# Mutating a nanobody against a bacterial cytoplasmic protein

An isoleucine on a short helix sits at the heart of this site, with aromatic side chains from the starting nanobody gathered around it. It belongs to our target, a bacterial cytoplasmic protein, or possibly one domain of it.

Target sequence: MFVNWALAQVTASEDPLIIEPTHYKVRFENDRVRVLEGFDAPGEKIAMHGHPDTLMVVLSPFKRKLTLGNGRIIETESKPGDVRWMPKQSHAGENIGDTETRALFIEFKQPAR

Starting nanobody: EVQLLESGGGEVQPGGSLRLSCAASGFTFSSYWMSWYRQAPGKQREWVSTILTNGKPLYAESVKGRFTISRDNAKNTLYLQMSSLRAEDTAVYYCAKLDYRPGGYSLNSVSWGQGTLVTVKP

Co-folded model of the target and the binder:
Amino acid sequence: MFVNWALAQVTASEDPLIIEPTHYKVRFENDRVRVLEGFDAPGEKIAMHGHPDTLMVVLSPFKRKLTLGNGRIIETESKPGDVRWMPKQSHAGENIGDTETRALFIEFKQPAR
Amino acid sequence: EVQLLESGGGEVQPGGSLRLSCAASGFTFSSYWMSWYRQAPGKQREWVSTILTNGKPLYAESVKGRFTISRDNAKNTLYLQMSSLRAEDTAVYYCAKLDYRPGGYSLNSVSWGQGTLVTVKP
């Protein structure tokens, strides 16, 4: 049964598990949330992908360059324990620091109408 | 044991066509999403196309309209029909089984084939 796609609120063609399957893994999933762990090494790039409304929990110190869906570029620095609300968005990323990126992405599903 | 064996690669002129095949064994083929990824020299592997268990195809923007993914569940075979090939399509193409499972059991997130080389001549 593959009901989870309808509940995840992200189209399959934008799903980071499809686009970058070696940089994300499913840690938990039910009909309310999906928790992905995301990771990459210094210098690695993550292709453009989508997230639904998400709470990000930082697990490692890291520095990233993000390219948003509209082409804007932001650089961010994060420390373990940081928690960040990420509204539904698309972005690409690059690890521009000297430590591994590691974070949890708690993706919120919307009830089917 | 999961085995994925790609074939059909080779040299082709710009604008030409190739059909890639991936013979699969060691798992219930019809129950999994199957994908193609590619890796050009000096670049990171990138997603090309995925076909869902219900036959719905998904494509990266760079190949949409030129590539067609399909599957034959009776033959446990995945296909990629490539047309209008360009120099930037030169890469090793990998068949992949995606190990998507709710509940956190994706210890190995992808099973990969060995790859088949596609070279589009300048």

Every structure here is computed, and each mutation's effect is inferred from a model's assessment of the interface rather than measured. Numbering runs sequentially along each chain and follows no antibody scheme.

That isoleucine is the target's Ile18. The binder's Trp33 and Trp47 pack against it, while Tyr37 hydrogen-bonds to its backbone. The binder's third variable loop, CDR3, covers target Pro21 and reaches the strand residues Val26 and Glu29. All mutations are in the binder, and each variant is compared with the reference, the best design so far.

Variant 1. What does L58I do to a CDR2 leucine that rests against target Ala12? Result: the prediction is about level, and the starting design remains the reference. Ile58 touches both Ala12 and Ser13 on the target helix, which seems to accept either branching pattern.

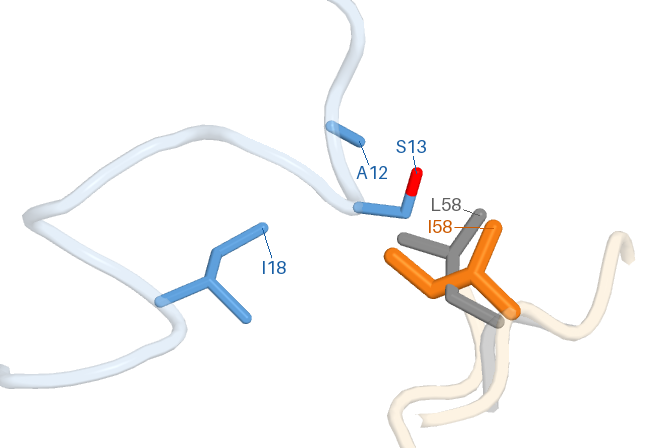
L58I beside target Ala12, Ser13 and Ile18, with the old side chain in gray, the new one in orange and target residues in blue. The close-ups each come from a single predicted structure, whose polar contacts are dashed; the text follows the consensus of the predictions, so the two can differ.

Variant 2. How does T53S/K56E/L58V fare in CDR2, where only Leu58 of the three has a steady partner, target Ala12? Result: it ranks about the same and is set aside. Val58 meets target Ala12 and Ser13, Ser53 grazes Phe2, and Glu56 finds no lasting partner. The binder also shifts, bringing Tyr100 against target Glu29 and letting Asn108 hydrogen-bond to the backbone of Tyr24 and Val26. Extra contacts evidently need not improve a prediction.

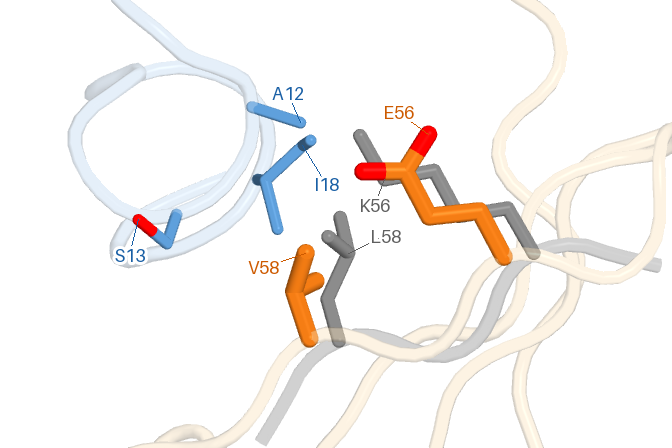
L58V and K56E, with target Ala12, Ser13 and Ile18.

Variant 3. What happens when S106Y replaces a CDR3 serine that has no steady target contact? Result: it comes out ahead in the prediction and becomes the reference. Tyr106 only brushes target Val26, but binder Asn108 gains hydrogen bonds to the backbone of Tyr24 and Val26. The mutation may help the loop settle along that strand, although the same bonds bring no net gain in variant 2.

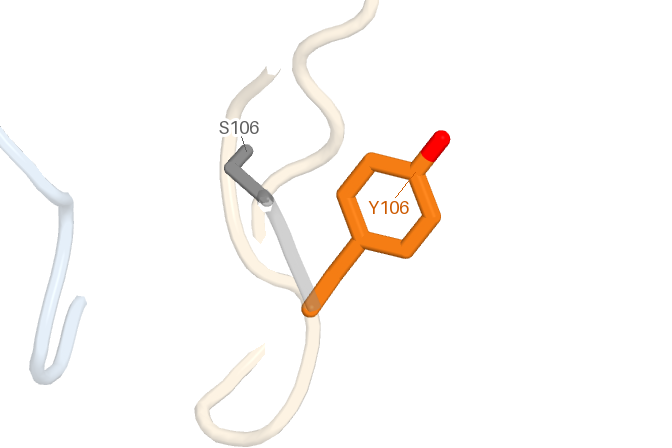
S106Y, with the old binder laid onto the new pose and no target residue near enough to draw.

Variant 4. In CDR3, Tyr100 packs against target Leu17, Val26 and Glu29 and hydrogen-bonds to Glu29, which Gly103 grazes. Asn108 makes its backbone bonds and lies against target Lys25 and Val26. What follows from Y100E/G103N/N108L? Result: the variant ranks far lower and is dropped. The model cannot place it reliably. Glutamate may be repelled by target Glu29, and a leucine side chain cannot form asparagine's hydrogen bonds, but these effects are not separated.

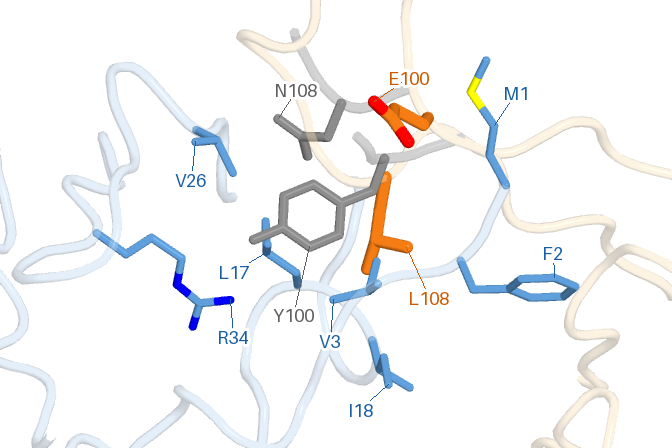
N108L and Y100E, with target residues including Leu17, Ile18, Val26 and Arg34.

Variant 5. What about L98K/Y106M, given that Leu98 in CDR3 sits against target Ile18 and Tyr106 skims Val26? Result: it falls far behind in the prediction, so the reference stays. No dependable arrangement emerges. Putting a charged lysine on a hydrophobic patch is a plausible cause, though the methionine may contribute.

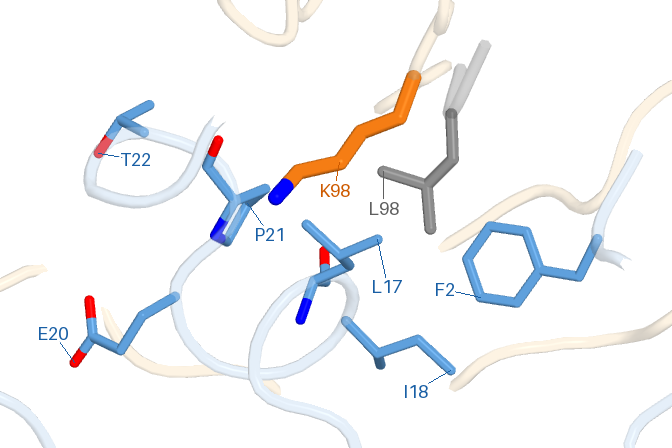
L98K laid onto the earlier design's pose, near target Leu17, Ile18, Glu20 and Pro21.

Variant 6. Tyr100 spans target Leu17, Val26 and Glu29, Pro102 lightly touches Glu29, and Gly104 skirts Arg27 through Glu29. How does the loop take Y100W/P102W/G104E? Result: the combination is predicted to weaken binding greatly and is discarded. Its position on the target is uncertain. Bulky tryptophans may crowd the strand, and the added negative charge could sit poorly near target Glu29.

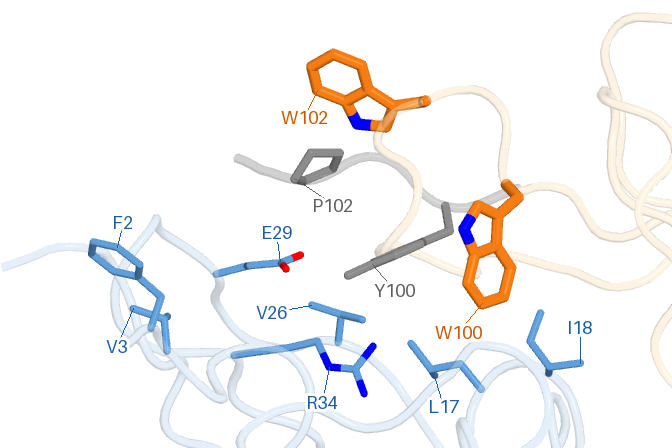
Y100W and P102W, with target residues including Leu17, Val26, Glu29 and Arg34.

Variant 7. Thr50 in CDR2 grazes target Ile18, Leu98 packs against that same residue, and Tyr106 brushes Val26. Where does T50F/L98I/Y106V land? Result: it ranks far below the reference and is not kept. The prediction offers no trustworthy complex. Phenylalanine might overfill the space around Ile18, or isoleucine might fit it less well than leucine, but no single mutation can be blamed.

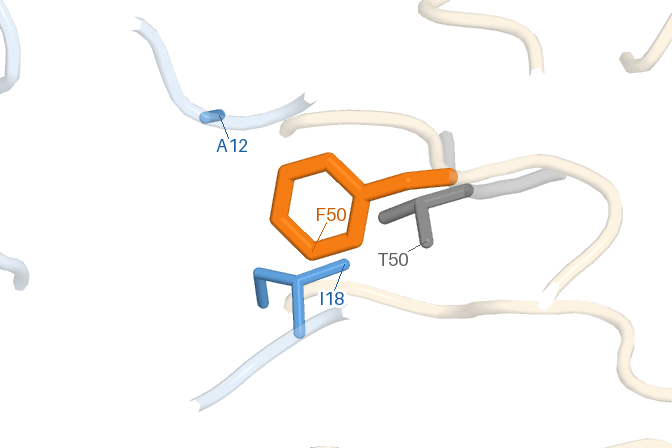
T50F beside target Ala12 and Ile18.

Variant 8. Does Y105R matter, when Tyr105 in CDR3 has no lasting contact with the target? Result: it comes out behind in the prediction, and Tyr105 stays. Arg105 has no steady partner either. However, binder Tyr106 now leans on target Arg27, and Asn108 loses its bond to the Tyr24 backbone. This suggests that position 105 influences how its neighbors meet the strand.

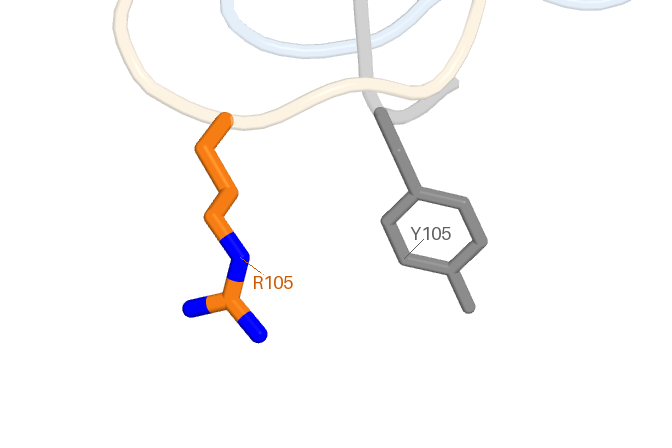
Y105R, with the old binder superimposed on the new pose and no target residue within drawing range.

Variant 9. What does Y106F change by removing the hydroxyl from a ring that skims target Val26? Result: the ranking holds about steady, and the reference keeps Tyr106. Phe106 packs against target Val26 and Phe28. The hydroxyl appears dispensable, and closer packing brings no evident benefit.

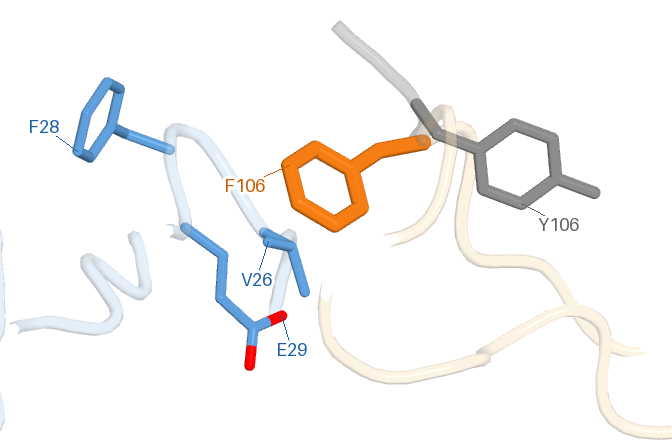
Y106F with target Val26, Phe28 and Glu29.

Variant 10. Pro102 grazes target Glu29, while Asn108 bonds to the backbone of Tyr24 and Val26. What is the effect of P102V/N108W? Result: predicted binding is much weaker, and the pair is dropped. Val102 has no steady contact. Trp108 lies against target Leu17, Pro21 and Val26 and hydrogen-bonds to the Pro21 backbone. These contacts may be a poor substitute for a small amide pairing with the strand, though losing proline's rigidity could also matter.

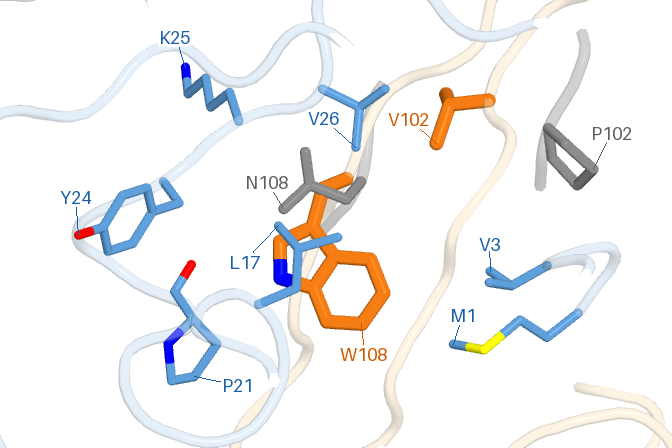
N108W and P102V, with target residues including Leu17, Pro21, Tyr24 and Val26.

Variant 11. How does L58F/Y100W fare, enlarging both the leucine on target Ala12 and the tyrosine that bonds to Glu29? Result: it ranks far lower, leaving the reference unchanged. The model finds no convincing placement. Tryptophan lacks tyrosine's hydroxyl and also appears in variant 6, which makes it a suspect, but Phe58 is not tested alone.

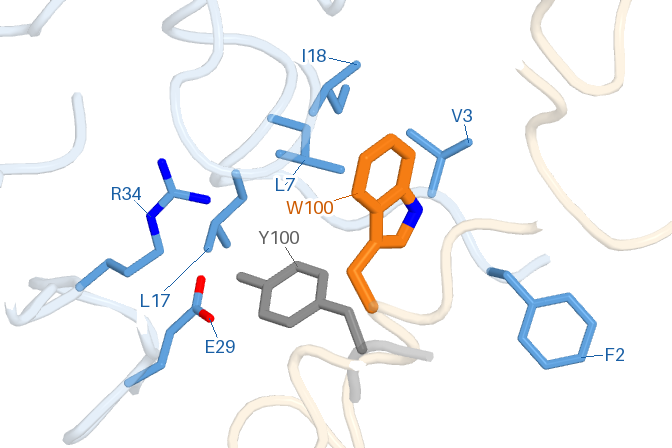
Y100W, with target residues including Leu17, Ile18, Glu29 and Arg34.

Variant 12. Phe29 in CDR1 and Asn54 in CDR2 have no steady target contacts, and Tyr106 only brushes Val26. What comes of shrinking all three with F29V/N54G/Y106A? Result: the variant ranks higher and becomes the reference. Val29 and Gly54 remain without steady partners, while Ala106 lightly touches target Val26, Arg27 and Phe28. These contacts do not explain the gain, but in this setting position 106 needs no ring.

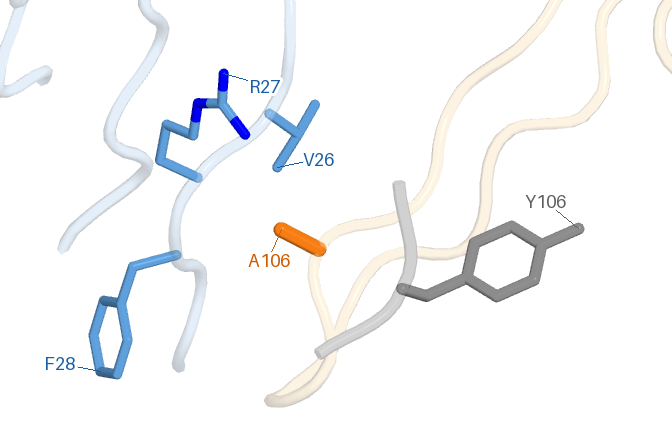
Y106A with target Val26, Arg27 and Phe28.

Variant 13. Tyr100 now hydrogen-bonds to target Glu29 and Arg34 while resting on Leu17 and Val26, and Pro102 still grazes Glu29. What does Y100M/P102H do? Result: it comes out far behind in the prediction and is discarded. Met100 keeps only the Leu17 contact, and binder Leu58 loses a contact with target Ser13. His102 packs against Glu29 and hydrogen-bonds to it, apparently without making up for the missing tyrosine.

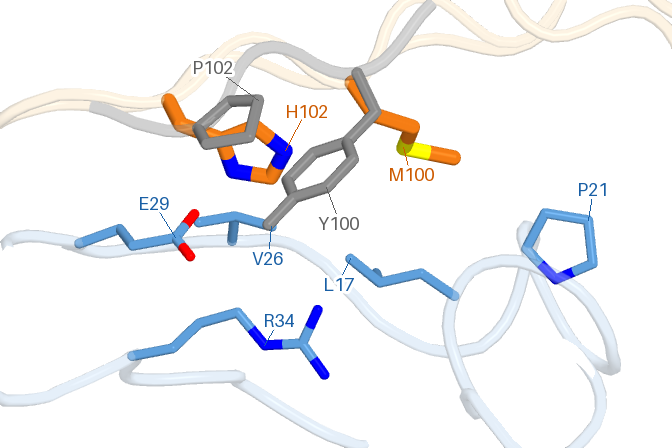
Y100M and P102H, with target Leu17, Pro21, Val26, Glu29 and Arg34.

Variant 14. Leu98 covers target Ile18 and Pro21, Tyr100 links the helix to the strands, and Leu107 skims Val26. How does L98W/Y100M/L107Q compare? Result: it is predicted to weaken binding sharply, so the reference stands. Trp98 reaches target Leu17, Ile18 and Pro21, but Met100 and Gln107 hold no steady contacts, and binder Trp112 leaves target Thr22. The larger ring may displace its neighbors, compounding the loss of tyrosine.

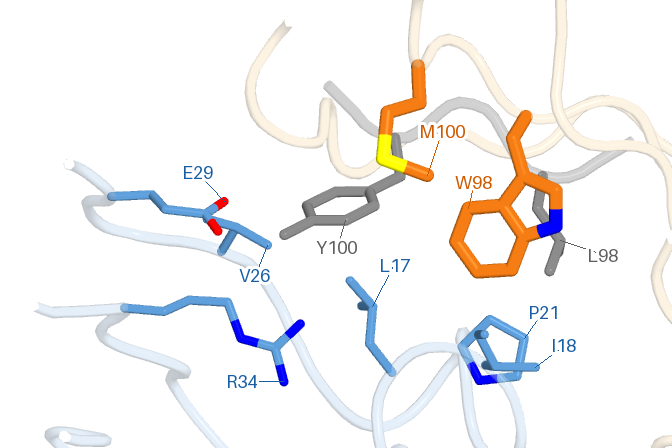
L98W and Y100M, with target residues including Leu17, Ile18, Pro21 and Val26.

Variant 15. What happens when L98D alone replaces the leucine on target Ile18 and Pro21? Result: the variant ranks far lower, and Leu98 stays. The binder has no reliable placement, and here one mutation is responsible. Short, charged aspartate probably loses the hydrophobic packing and is costly to shield from water, which also fits the lysine in variant 5.

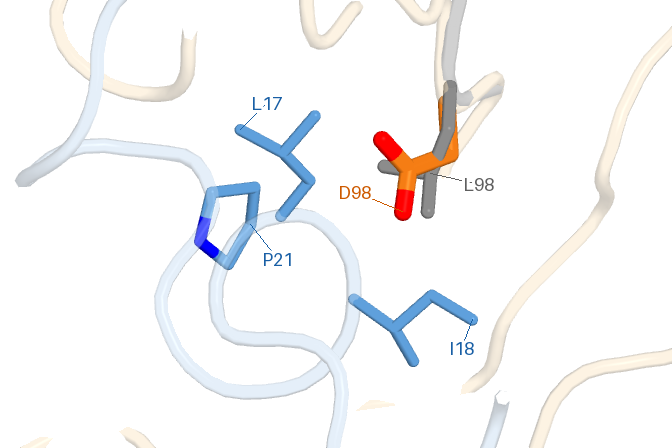
L98D laid onto the earlier design's pose, with target Leu17, Ile18 and Pro21.

Variant 16. Pro102 and Leu107 lightly touch target Glu29 and Val26 respectively, and Val110 rests on Pro21. What does P102R/L107V/V110I bring? Result: the prediction is essentially unchanged, and none is carried forward. Ile110 keeps the Pro21 contact, while Val107 has no steady partner. Arg102 packs against target Glu29 but also approaches the target's Lys109, so attraction and repulsion may offset each other.

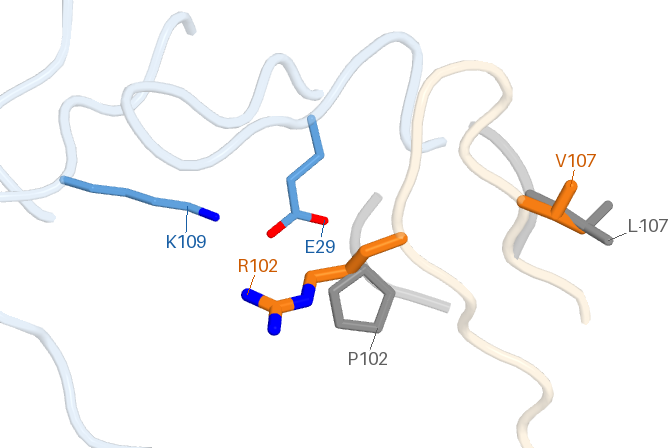
P102R and L107V, with target Glu29 and Lys109.

Variant 17. How does G104A/L107Y fare, where the glycine grazes target Glu29 and the leucine grazes Val26? Result: the pair is predicted to strengthen binding and becomes the reference. Ala104 and Tyr107 make the same glancing contacts, leaving the gain unexplained. Alanine might restrain the loop, but neither mutation is tested alone.

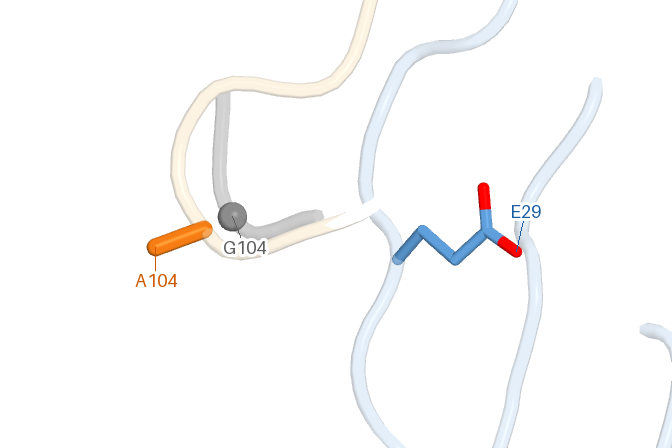
G104A beside target Glu29.

Variant 17 is the best design overall. It carries F29V/N54G/G104A/S106A/L107Y relative to the start, ranks far higher than that design, and has a confidently predicted interface. In it, binder Ala106 packs against target Glu29.

Final nanobody: EVQLLESGGGEVQPGGSLRLSCAASGFTVSSYWMSWYRQAPGKQREWVSTILTGGKPLYAESVKGRFTISRDNAKNTLYLQMSSLRAEDTAVYYCAKLDYRPGAYAYNSVSWGQGTLVTVKP

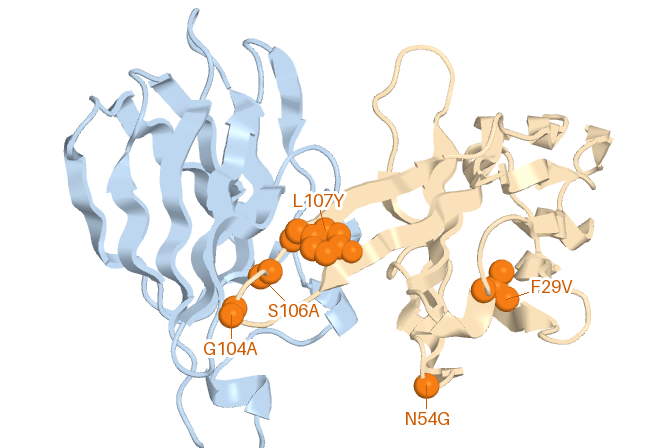
The whole final complex, with the target in pale blue, the binder in pale orange and side chains that differ from the start as orange spheres.

What does this target want from a binder? The predictions favor hydrophobic cover for target Ile18 and Pro21, supplied by binder Trp33, Tyr37, Trp47, Leu98 and Val110. The evidence is most direct at position 98, where leucine ranks far above aspartate. Binder Gln44 on target Lys45 and Trp112 on Thr22 extend the interface, though these framework contacts and Trp33 are never mutated.

Along the strands, the predictions favor binder Tyr100, with its ring on target Leu17 and Val26 and its hydrogen bonds to Glu29 and Arg34. They also favor Asn108, whose small amide suits the backbone of target Tyr24 and Val26. Every variant replacing either ranks far lower, although always with other mutations present.

The predictions argue against charge at position 98 and suggest caution with added bulk at 50, 98, 100 and 108. They tolerate branched aliphatic residues at 58, and either a ring or alanine at 106. The predicted gains come from positions with little or no direct contact, changed while the main contacts stay in place.